A binder for this target, a nucleotide excision repair endonuclease from Oceanospirillales (possibly just one domain of it), faces a surface of mixed chemistry. Nonpolar side chains lie among acidic and basic ones, spread over helix, strand and loop. Covering the nonpolar parts is favorable, but any polar group that loses its water along the way needs a new partner.

Target sequence: MESLEAIKREIESYHQNYRHSDLNPPNVSDIYNLFPKGELGGGENSWPSTWPNNGLPGVYFIFDEDLVLLYVGKAKNLGSRLSSYFKYASDRTCRVKDTSWRVKPHFLLTASVDRFFEAPSLEEYLIEKLQPSHNSIGVRG

Starting antibody Fv: VH: EVQLVQSGAEVKKPGSSVKVSCKASGYSFRLYLTHWVRQAPGQGLEWIGYIFPYDGETKYAQKFQGRVTLTSDKSTSTAYMELSSLRSEDTAVYYCARGRLFQPILDVWGQGTTVTVSS VL: DIQMTQSPSSLSASVGDRVTITCRASEHVSGYLSWYQQKPGKVPKLLIYNANRLQEGVPSRFSGSGSGTDFTLTISSLQPEDVATYYCQHDYLDSYTFGQGTRLEIK

Predicted starting complex, target first:
């Protein structure tokens, strides 16, 4: 719950303090489960159902299996971006394409904005406030 | 086919407790909030609290703090509301509702459970 | 706590009329506001979220507007099946408060 509460608080704070008061809040999705393991309720917002905020500009949040935030990113098309990370394996389960993840992605959510030009600002704000482990540049060095 | 099904009507005496169940199906129960809302006869909707089944975290409206306990059982996808020290003013229909973590929405509602408190 | 005040408490209108219901928050809620419809004898149903986003399956004659403290639900052309009590609700600072409701009837 800690990461999720922090994300909620920071999105609300960003909207309150830095966005025009006539704008609607960023539209934050439900948690999407990449590895539902065939649970009855798992079809909605779980692999392989449609990506949350598909086709919209915004930011995305990637979590491990304990709902610890790993990464925050931005996209002009959230669905296309998520499809670049997550592919079908031969058994129709989710395959994580990029092997550079130090901890396996398990959950994600998205927040859409009205115009793509808002996404870089929101992304940088969230990275600064939340300090996701995979957004570190120290390893790149 | 997202659905919430609640336990049946209850008649209680003042000073006793009631426990209402809410069984979820068709969605990942542990990843959504389950809210509780009541409606006294002829009155509006009143928020009671929520539980996040993933980690058991709860929040309660101040009016109910100390009298209400929200619990859940992930293995049966069932949420529970227990209200103690019942008074006649607690006579109401009690609803459970699915809530999103980040949106001010209660998008799926149970059918309601009528609780009547009378001597 | 943030208080939500709806106006009017009740109203009657004719089929085809444009109907407006307002909700005022005692503090700024930044557009974290939803609208619910409760038909007689039925459970509440979500209509609008984030002030102006229409829930899937809700007729397009329903719309929401407003920000900050003042919000409006509009029915562009009232239909007989719209007889209900309408509630606003906020979710700001992890608090969930409903307005007192507005009862809508057909003349």
């Amino acid at each position: 719950m800690e990461s999720l509460e922090a994300i909620k608080r920071e999105i609300e704070s960003y909207h309150q303090n830095y966005r025009h008061s006539d704008l609607n809040p960023p539209n934050v999705s439900d948690i999407y489960n990449l590895f539902p393991k065939g649970e009855l309720g798992g079809g909605e917002n779980s692999w392989p159902s449609t990506w949350p905020n598909n086709g919209l500009p915004g930011v995305y949040f990637i979590f491990d299996e304990d709902l610890v935030l790993l990464y925050v990113g931005k996209a002009k098309n959230l669905g296309s971006r998520l499809s670049s990370y997550f592919k079908y394996a031969s058994d129709r389960t989710c395959r994580v394409k990029d092997t550079s993840w130090r901890v396996k992605p398990h959950f994600l959510l998205t927040a859409s904005v009205d115009r793509f030009f808002e996404a870089p600002s929101l992304e940088e704000y969230l990275i600064e406030k939340l300090q996701p482990s995979h957004n570190s540049i120290g390893v790149r060095g | 086919e997202v659905q919430l099904v609640q336990s049946g009507a209850e008649v209680k005496k003042p000073g006793s407790s009631v426990k209402v169940s809410c069984k979820a199906s068709g969605y990942s129960f542990r990843l959504y909030l389950t809210h509780w809302v009541r409606q006294a006869p002829g009155q509006g909707l009143e928020w009671i609290g929520y539980i996040f089944p993933y980690d058991g975290e709860t929040k309660y409206a101040q009016k109910f703090q100390g009298r209400v306990t929200l619990t859940s059982d992930k293995s049966t996808s069932t949420a529970y509301m227990e209200l103690s020290s019942l008074r006649s003013e607690d006579t109401a229909v009690y609803y459970c509702a699915r809530g999103r973590l980040f949106q001010p929405i209660l998008d799926v509602w149970g059918q309601g459970t009528t609780v009547t408190v009378s001597s | 706590d943030i208080q939500m005040t709806q106006s009017p408490s009740s109203l009657s209108a004719s089929v085809g009329d444009r109907v407006t219901i307002t909700c005022r928050a005692s503090e700024h809620v930044s557009g974290y506001l939803s609208w619910y419809q409760q038909k007689p004898g039925k459970v509440p149903k979500l209509l609008i979220y984030n002030a102006n986003r229409l829930q899937e399956g809700v007729p397009s004659r329903f719309s929401g507007s407003g920000s900050g403290t003042d919000f409006t639900l509009t029915i562009s052309s009232l239909q007989p099946e719209d007889v209900a009590t309408y509630y606003c609700q906020h979710d700001y600072l992890d608090s969930y408060t409903f307005g007192q409701g507005t009862r809508l009837e057909i003349k």

All structures and binding outcomes here come from computation, and none has been measured. HC and LC mark the antibody's heavy and light chains, and residues without a chain label belong to the target. Numbering is sequential along each chain and follows no antibody scheme.

In the starting model, HC F102 in CDR-H3 rests against L4, I7, K8, V28 and L109. CDR-H2 lies by M1 and L67, and the light chain meets the helix carrying K8, E12 and Q16. Each step mutates the best design so far and is compared with it.

## Step 1: HC S28K/Y54R

Problem: What happens when CDR-H1 and CDR-H2 each gain a positive charge through HC S28K/Y54R?

Solution: The design ranks far lower. HC S28 makes a backbone-to-backbone hydrogen bond with G41, whereas the lysine only leans on L40. The arginine keeps HC Y54's contact with L67, but bonds to the backbone of D66 instead of E65. Neither new charge finds a salt bridge, and the one between LC D91 and K8 disappears, so either mutation could be responsible.

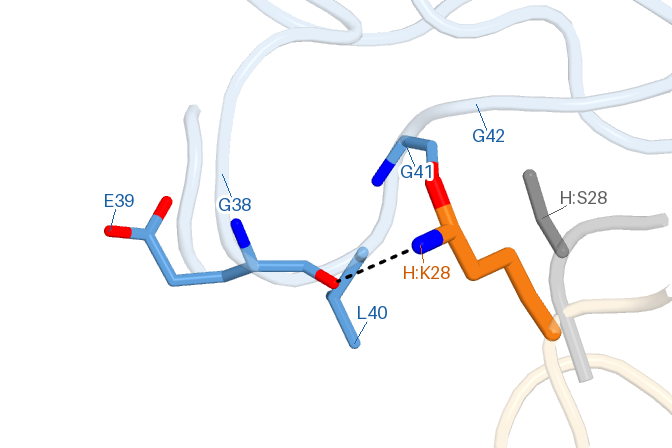
HC S28K beside target residues E39 to G42, with the old side chain in gray, the new one in orange and the target in blue. Here and below, any dashes link polar atoms that lie close in one sampled model; the discussion ignores those that don't recur across predictions.

## Step 2: HC S28L/LC Y32E

Problem: How does the design fare with HC S28L/LC Y32E, a leucine in CDR-H1 and an acid in CDR-L1?

Solution: Computed binding goes down sharply. The leucine touches N33, but the backbone bond to G41 is gone. LC Y32 lies against E12 and P25, and glutamate gives up that packing while placing a negative charge near E12. Repulsion probably adds to the cost of losing the ring.

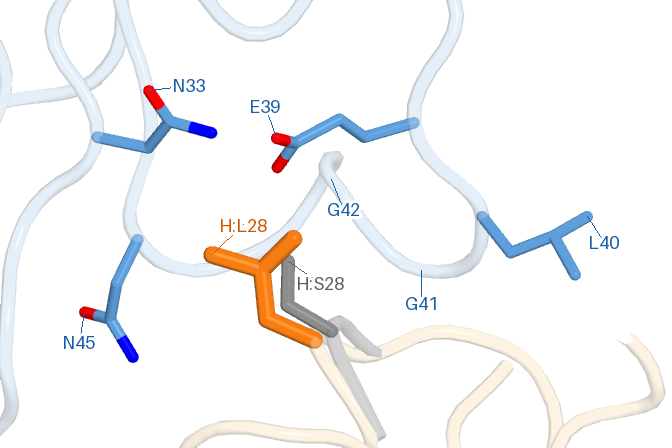
HC S28L near target residues N33, L40 and G41.

## Step 3: HC D55V/LC Y32R

Problem: What follows from HC D55V/LC Y32R, which removes an acid from CDR-H2 and puts a base in CDR-L1?

Solution: This pair also ranks far lower. The arginine does form a salt bridge with E12, but the tyrosine's packing is lost. Valine touches M1, yet its side chain cannot replace the hydrogen bond from HC D55 to the M1 backbone. The LC S30 bond to H15 and the LC D91 bridge to K8 also go. Pairing with E12 apparently cannot make up for these losses.

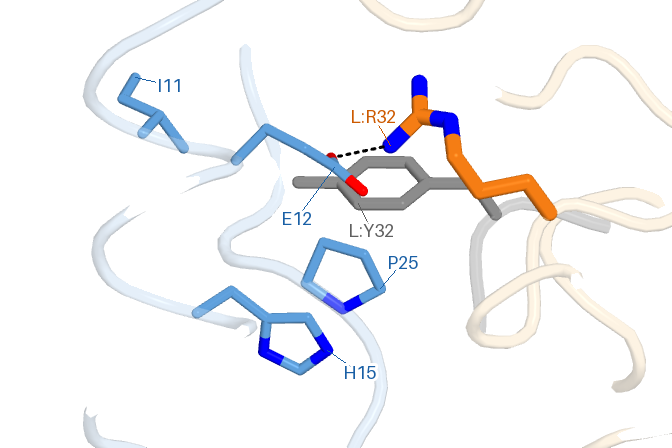
LC Y32R among target residues I11, E12, H15 and P25.

## Step 4: HC E57S

Problem: Does the single CDR-H2 mutation HC E57S help or hurt?

Solution: Computed binding goes down. HC E57 sits near the like-charged E5, and serine removes that pairing while only grazing M1. Relieving repulsion would normally help, so the contacts do not explain the result.

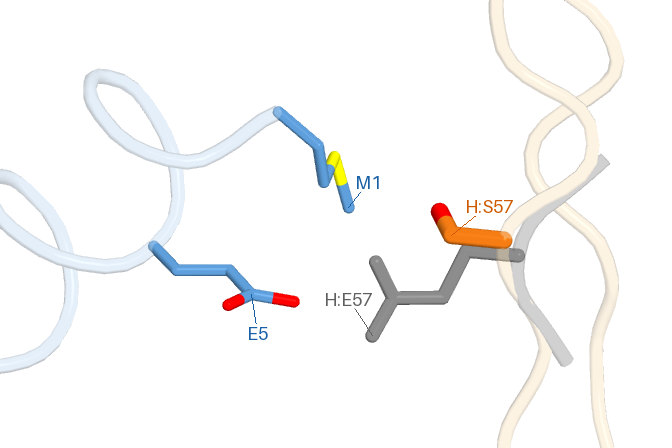
HC E57S with target residues M1 and E5.

## Step 5: HC L31F/LC Y32M

Problem: Where does HC L31F/LC Y32M leave the design, with a ring added to CDR-H1 and one removed from CDR-L1?

Solution: It ranks much lower. HC L31 contacts F107, and phenylalanine reaches L67 as well. Methionine keeps the tyrosine's contact with P25 but not with E12. The antibody also shifts on the target, losing hydrogen bonds from HC Y54 and HC Q103 to the backbones of E65 and V28. Either change in shape may have unsettled the fit.

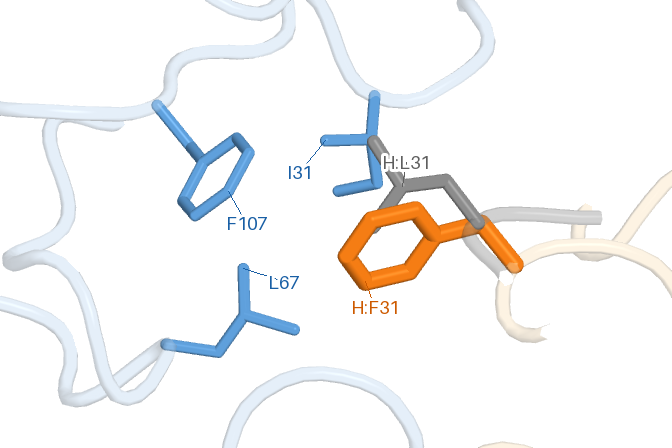
HC L31F near target residues I31, L67 and F107.

## Step 6: HC S28R/LC Y92F/LC D94V

Problem: What is the effect of HC S28R/LC Y92F/LC D94V, which adds a base to CDR-H1 and makes CDR-L3 less polar?

Solution: Computed binding goes down steeply. Arginine trades the backbone bond with G41 for packing there and a bond to the G42 backbone. Phenylalanine sits more closely against E12 and Q16 than LC Y92 does. Valine, however, makes no lasting contact, ending the salt bridge from LC D94 to K8. That bridge is a plausible cause, though LC S30 also loses its bond to Q16.

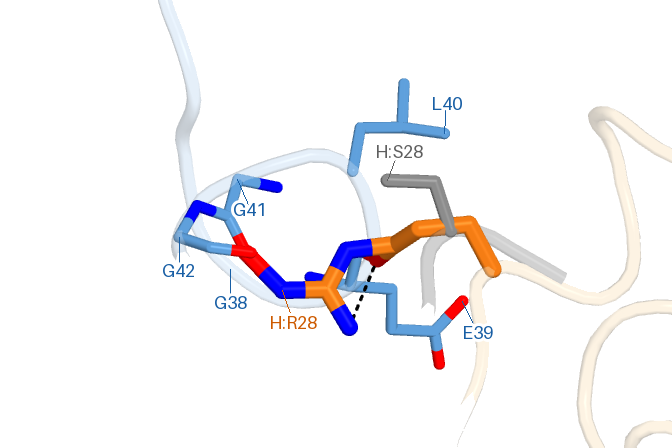
HC S28R beside target residues E39 to G42.

## Step 7: HC G26R/LC S30T

Problem: How does HC G26R/LC S30T, in CDR-H1 and CDR-L1, affect the ranking?

Solution: The design ranks lower. HC G26 only brushes G41 and E44, and arginine finds no stable partner. LC S30 hydrogen-bonds to Q16 and, through its backbone, to H15, whereas threonine merely touches Q16. Its extra methyl group may spoil the bonding geometry. The HC D55 bond to M1 is lost too.

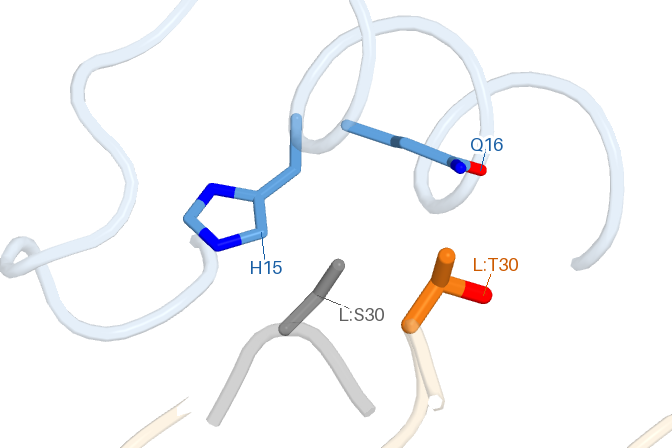
LC S30T with target residues H15 and Q16.

## Step 8: LC G31A/L93Y

Problem: What comes of enlarging residues in CDR-L1 and CDR-L3 with LC G31A/L93Y?

Solution: Computed binding goes down. Alanine turns a faint contact with P25 into packing, while the new tyrosine loses the leucine's slight touch on E12. LC Y32 gains a hydrogen bond to E12 and HC S28 one to S46, but LC S30 lets go of H15 and LC R53 of N27. These mixed changes offer no clear cause. The starting design remains the best so far.

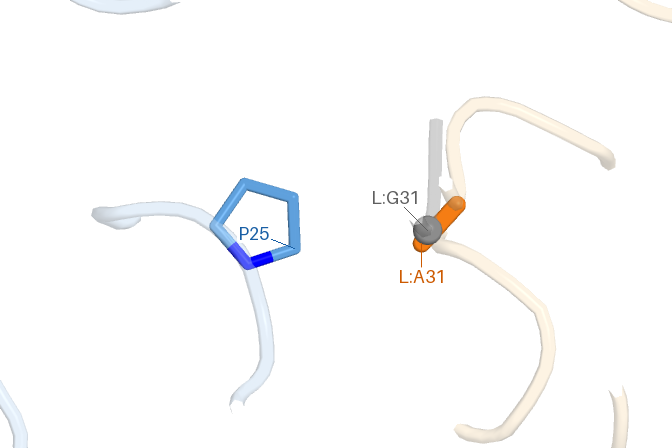
LC G31A next to target residue P25.

## Step 9: HC Y32K/LC V29I

Problem: How does HC Y32K/LC V29I perform, with a lysine in CDR-H1 and a slightly larger side chain in CDR-L1?

Solution: It ranks higher, and both mutations are carried forward. HC Y32 packs against D30 and hydrogen-bonds to it. Lysine keeps the packing, forms a salt bridge with D30 and bonds to N45. HC R100 gives up its own bridge to D30, while the HC L101 backbone gains a bond there. Neither residue at LC 29 holds a contact with the target, so the lysine is the likelier contributor, although it is not tested alone.

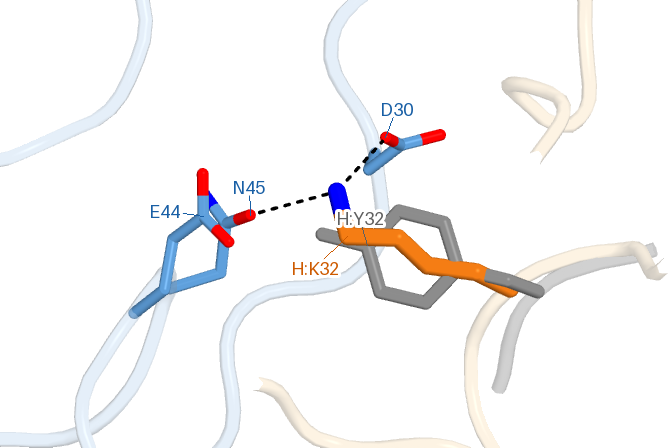
HC Y32K with target residues D30, E44 and N45.

## Step 10: HC Y54F

Problem: What does removing a hydroxyl from CDR-H2 with HC Y54F do?

Solution: Computed binding goes up, and the mutation is kept. Tyrosine contacts L67 and bonds to the E65 backbone. Phenylalanine gives up that bond and settles against D66, L67 and F107. Elsewhere, HC R100 regains its bridge to D30, HC D55 packs against M1 and LC H28 against Q16. This largely nonpolar patch seems to favor a plain ring, perhaps because the hydroxyl's bond does not repay the cost of shedding water.

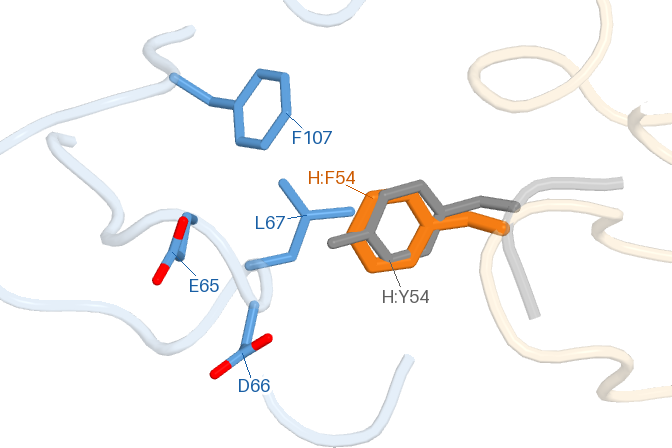
HC Y54F with target residues E65, D66, L67 and F107.

## Step 11: HC E57S/L101V/L106M

Problem: What happens when the CDR-H2 serine returns with two CDR-H3 mutations, as HC E57S/L101V/L106M?

Solution: The design ranks higher and becomes the best so far, with all three mutations. Serine keeps the contact that HC E57 now has with M1, without the like charge near E5, although LC D94 ends up close to that acid. HC L101 lies against I31, whereas valine packs on M1 and L4 and bonds to K8 through its backbone. HC 106 has no lasting target contact before or after. Since HC E57S alone ranks lower in step 4, the gain may come from the valine or from the serine's changed surroundings.

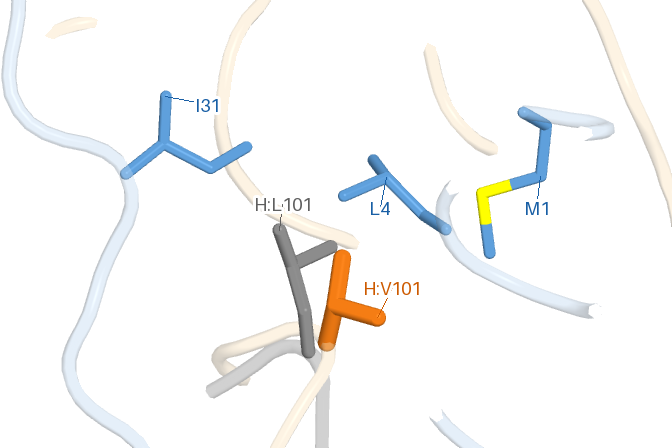
HC L101V among target residues M1, L4 and I31.

## Step 12: LC Y92P

Problem: How does a proline in CDR-L3, LC Y92P, change things?

Solution: The ranking stays about level, and the tyrosine is retained. In the best design so far, LC Y92 rests against E12 and Q16, and proline loses that packing. Meanwhile LC N50 and LC R53 pick up contacts with N27. Either these compensate or the ring contributes little.

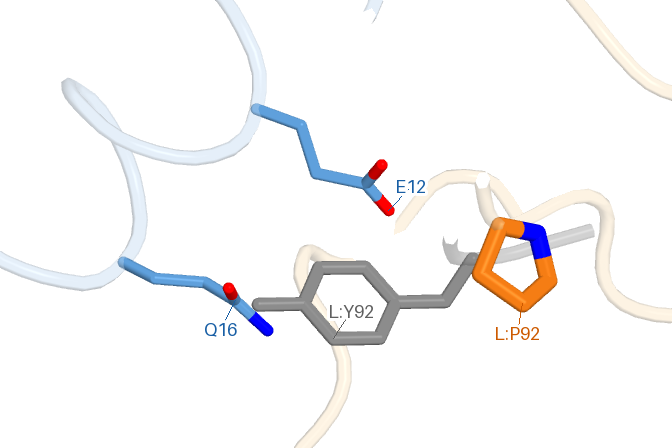
LC Y92P near target residues E12 and Q16.

## Step 13: HC F52I/LC Y92R/LC D94E

Problem: What results from changing CDR-H2 and CDR-L3 together with HC F52I/LC Y92R/LC D94E?

Solution: Computed binding goes down. HC F52 spans M1, L4 and L67, but isoleucine reaches only M1. Arginine exchanges the tyrosine's packing for a hydrogen bond to Q16. The longer acid at LC 94 stays near E5 and loses the salt bridge to K8, as does LC D91. Both the reduced nonpolar cover and the lost bridges could matter.

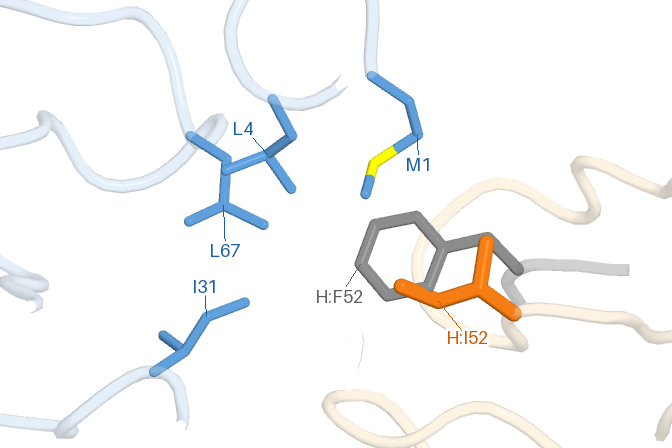
HC F52I among target residues M1, L4, I31 and L67.

## Step 14: HC F54Y/HC F102Y/LC Y32L

Problem: How does the design respond to HC F54Y/HC F102Y/LC Y32L, with hydroxyls added in CDR-H2 and CDR-H3 and a leucine in CDR-L1?

Solution: It ranks far lower. Tyrosine at HC 54 regains the E65 backbone bond and leaves D66, reversing the favorable mutation of step 10. Tyrosine at HC 102 keeps the phenylalanine's contacts, adds L4 and bonds to its backbone, but brings a polar group into nonpolar surroundings. LC Y32 now covers E12, H15 and P25, of which leucine holds only E12. The HC V101 bond to K8 also goes, and the share due to each mutation is unknown.

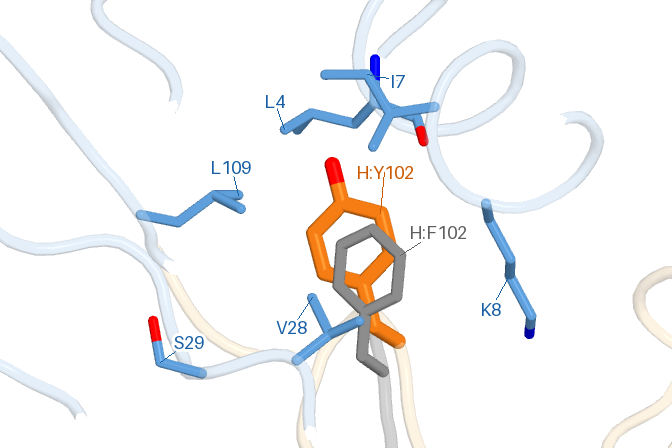
HC F102Y among target residues L4, I7, K8, V28 and L109.

## Step 15: HC F54Y/LC H28N/LC L93I

Problem: What does HC F54Y/LC H28N/LC L93I do, pairing the CDR-H2 tyrosine with mutations in CDR-L1 and CDR-L3?

Solution: Computed binding goes down by a wide margin. The tyrosine again swaps D66 packing for the E65 bond. LC H28 grips Q16 with packing and hydrogen bonds, whereas asparagine hardly reaches it. Isoleucine loses the bond from the LC L93 backbone to E12, and both HC V101 and LC D91 release K8. A looser hold on the helix probably compounds the cost of the tyrosine.

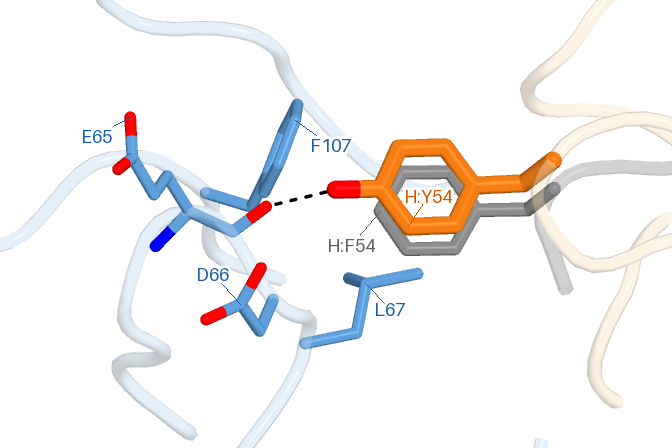
HC F54Y with target residues E65, D66, L67 and F107.

## What this target wants

The best design overall comes from step 11 and carries HC Y32K/Y54F/E57S/L101V/L106M and LC V29I. It ranks far higher than the start, and its interface is predicted with confidence.

Its sequence is: VH: EVQLVQSGAEVKKPGSSVKVSCKASGYSFRLKLTHWVRQAPGQGLEWIGYIFPFDGSTKYAQKFQGRVTLTSDKSTSTAYMELSSLRSEDTAVYYCARGRVFQPIMDVWGQGTTVTVSS VL: DIQMTQSPSSLSASVGDRVTITCRASEHISGYLSWYQQKPGKVPKLLIYNANRLQEGVPSRFSGSGSGTDFTLTISSLQPEDVATYYCQHDYLDSYTFGQGTRLEIK

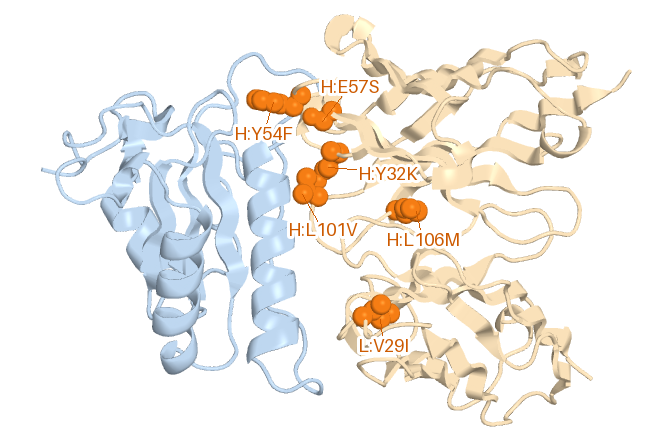
The whole final complex, with the target in pale blue, the binder in pale orange and the side chains that differ from the start as orange spheres.

The predictions favor nonpolar heavy-chain side chains over the target's nonpolar surface. HC F102 covers I7, K8, V28 and L109, HC V101 and HC F52 cover M1 and L4, and HC F54 and HC L31 meet F107. The clearest preference is for phenylalanine over tyrosine at HC 54, beside L67, since that mutation is tested alone.

Around this core, the favored design pairs HC K32 with D30, HC R30 with E39, and the aspartates at LC 91 and LC 94 with K8. HC D55 bonds to the M1 backbone, LC H28 and LC S30 bond to Q16, and LC Y32 lays its ring across E12, H15 and P25. LC 92, by contrast, tolerates the loss of its ring.

The predictions argue against larger residues at HC 28, replacing LC Y32, and disturbing the partners of K8, though this evidence comes from combined mutations. They also caution against trading close packing for an extra hydrogen bond or salt bridge, which does not by itself ensure better computed binding.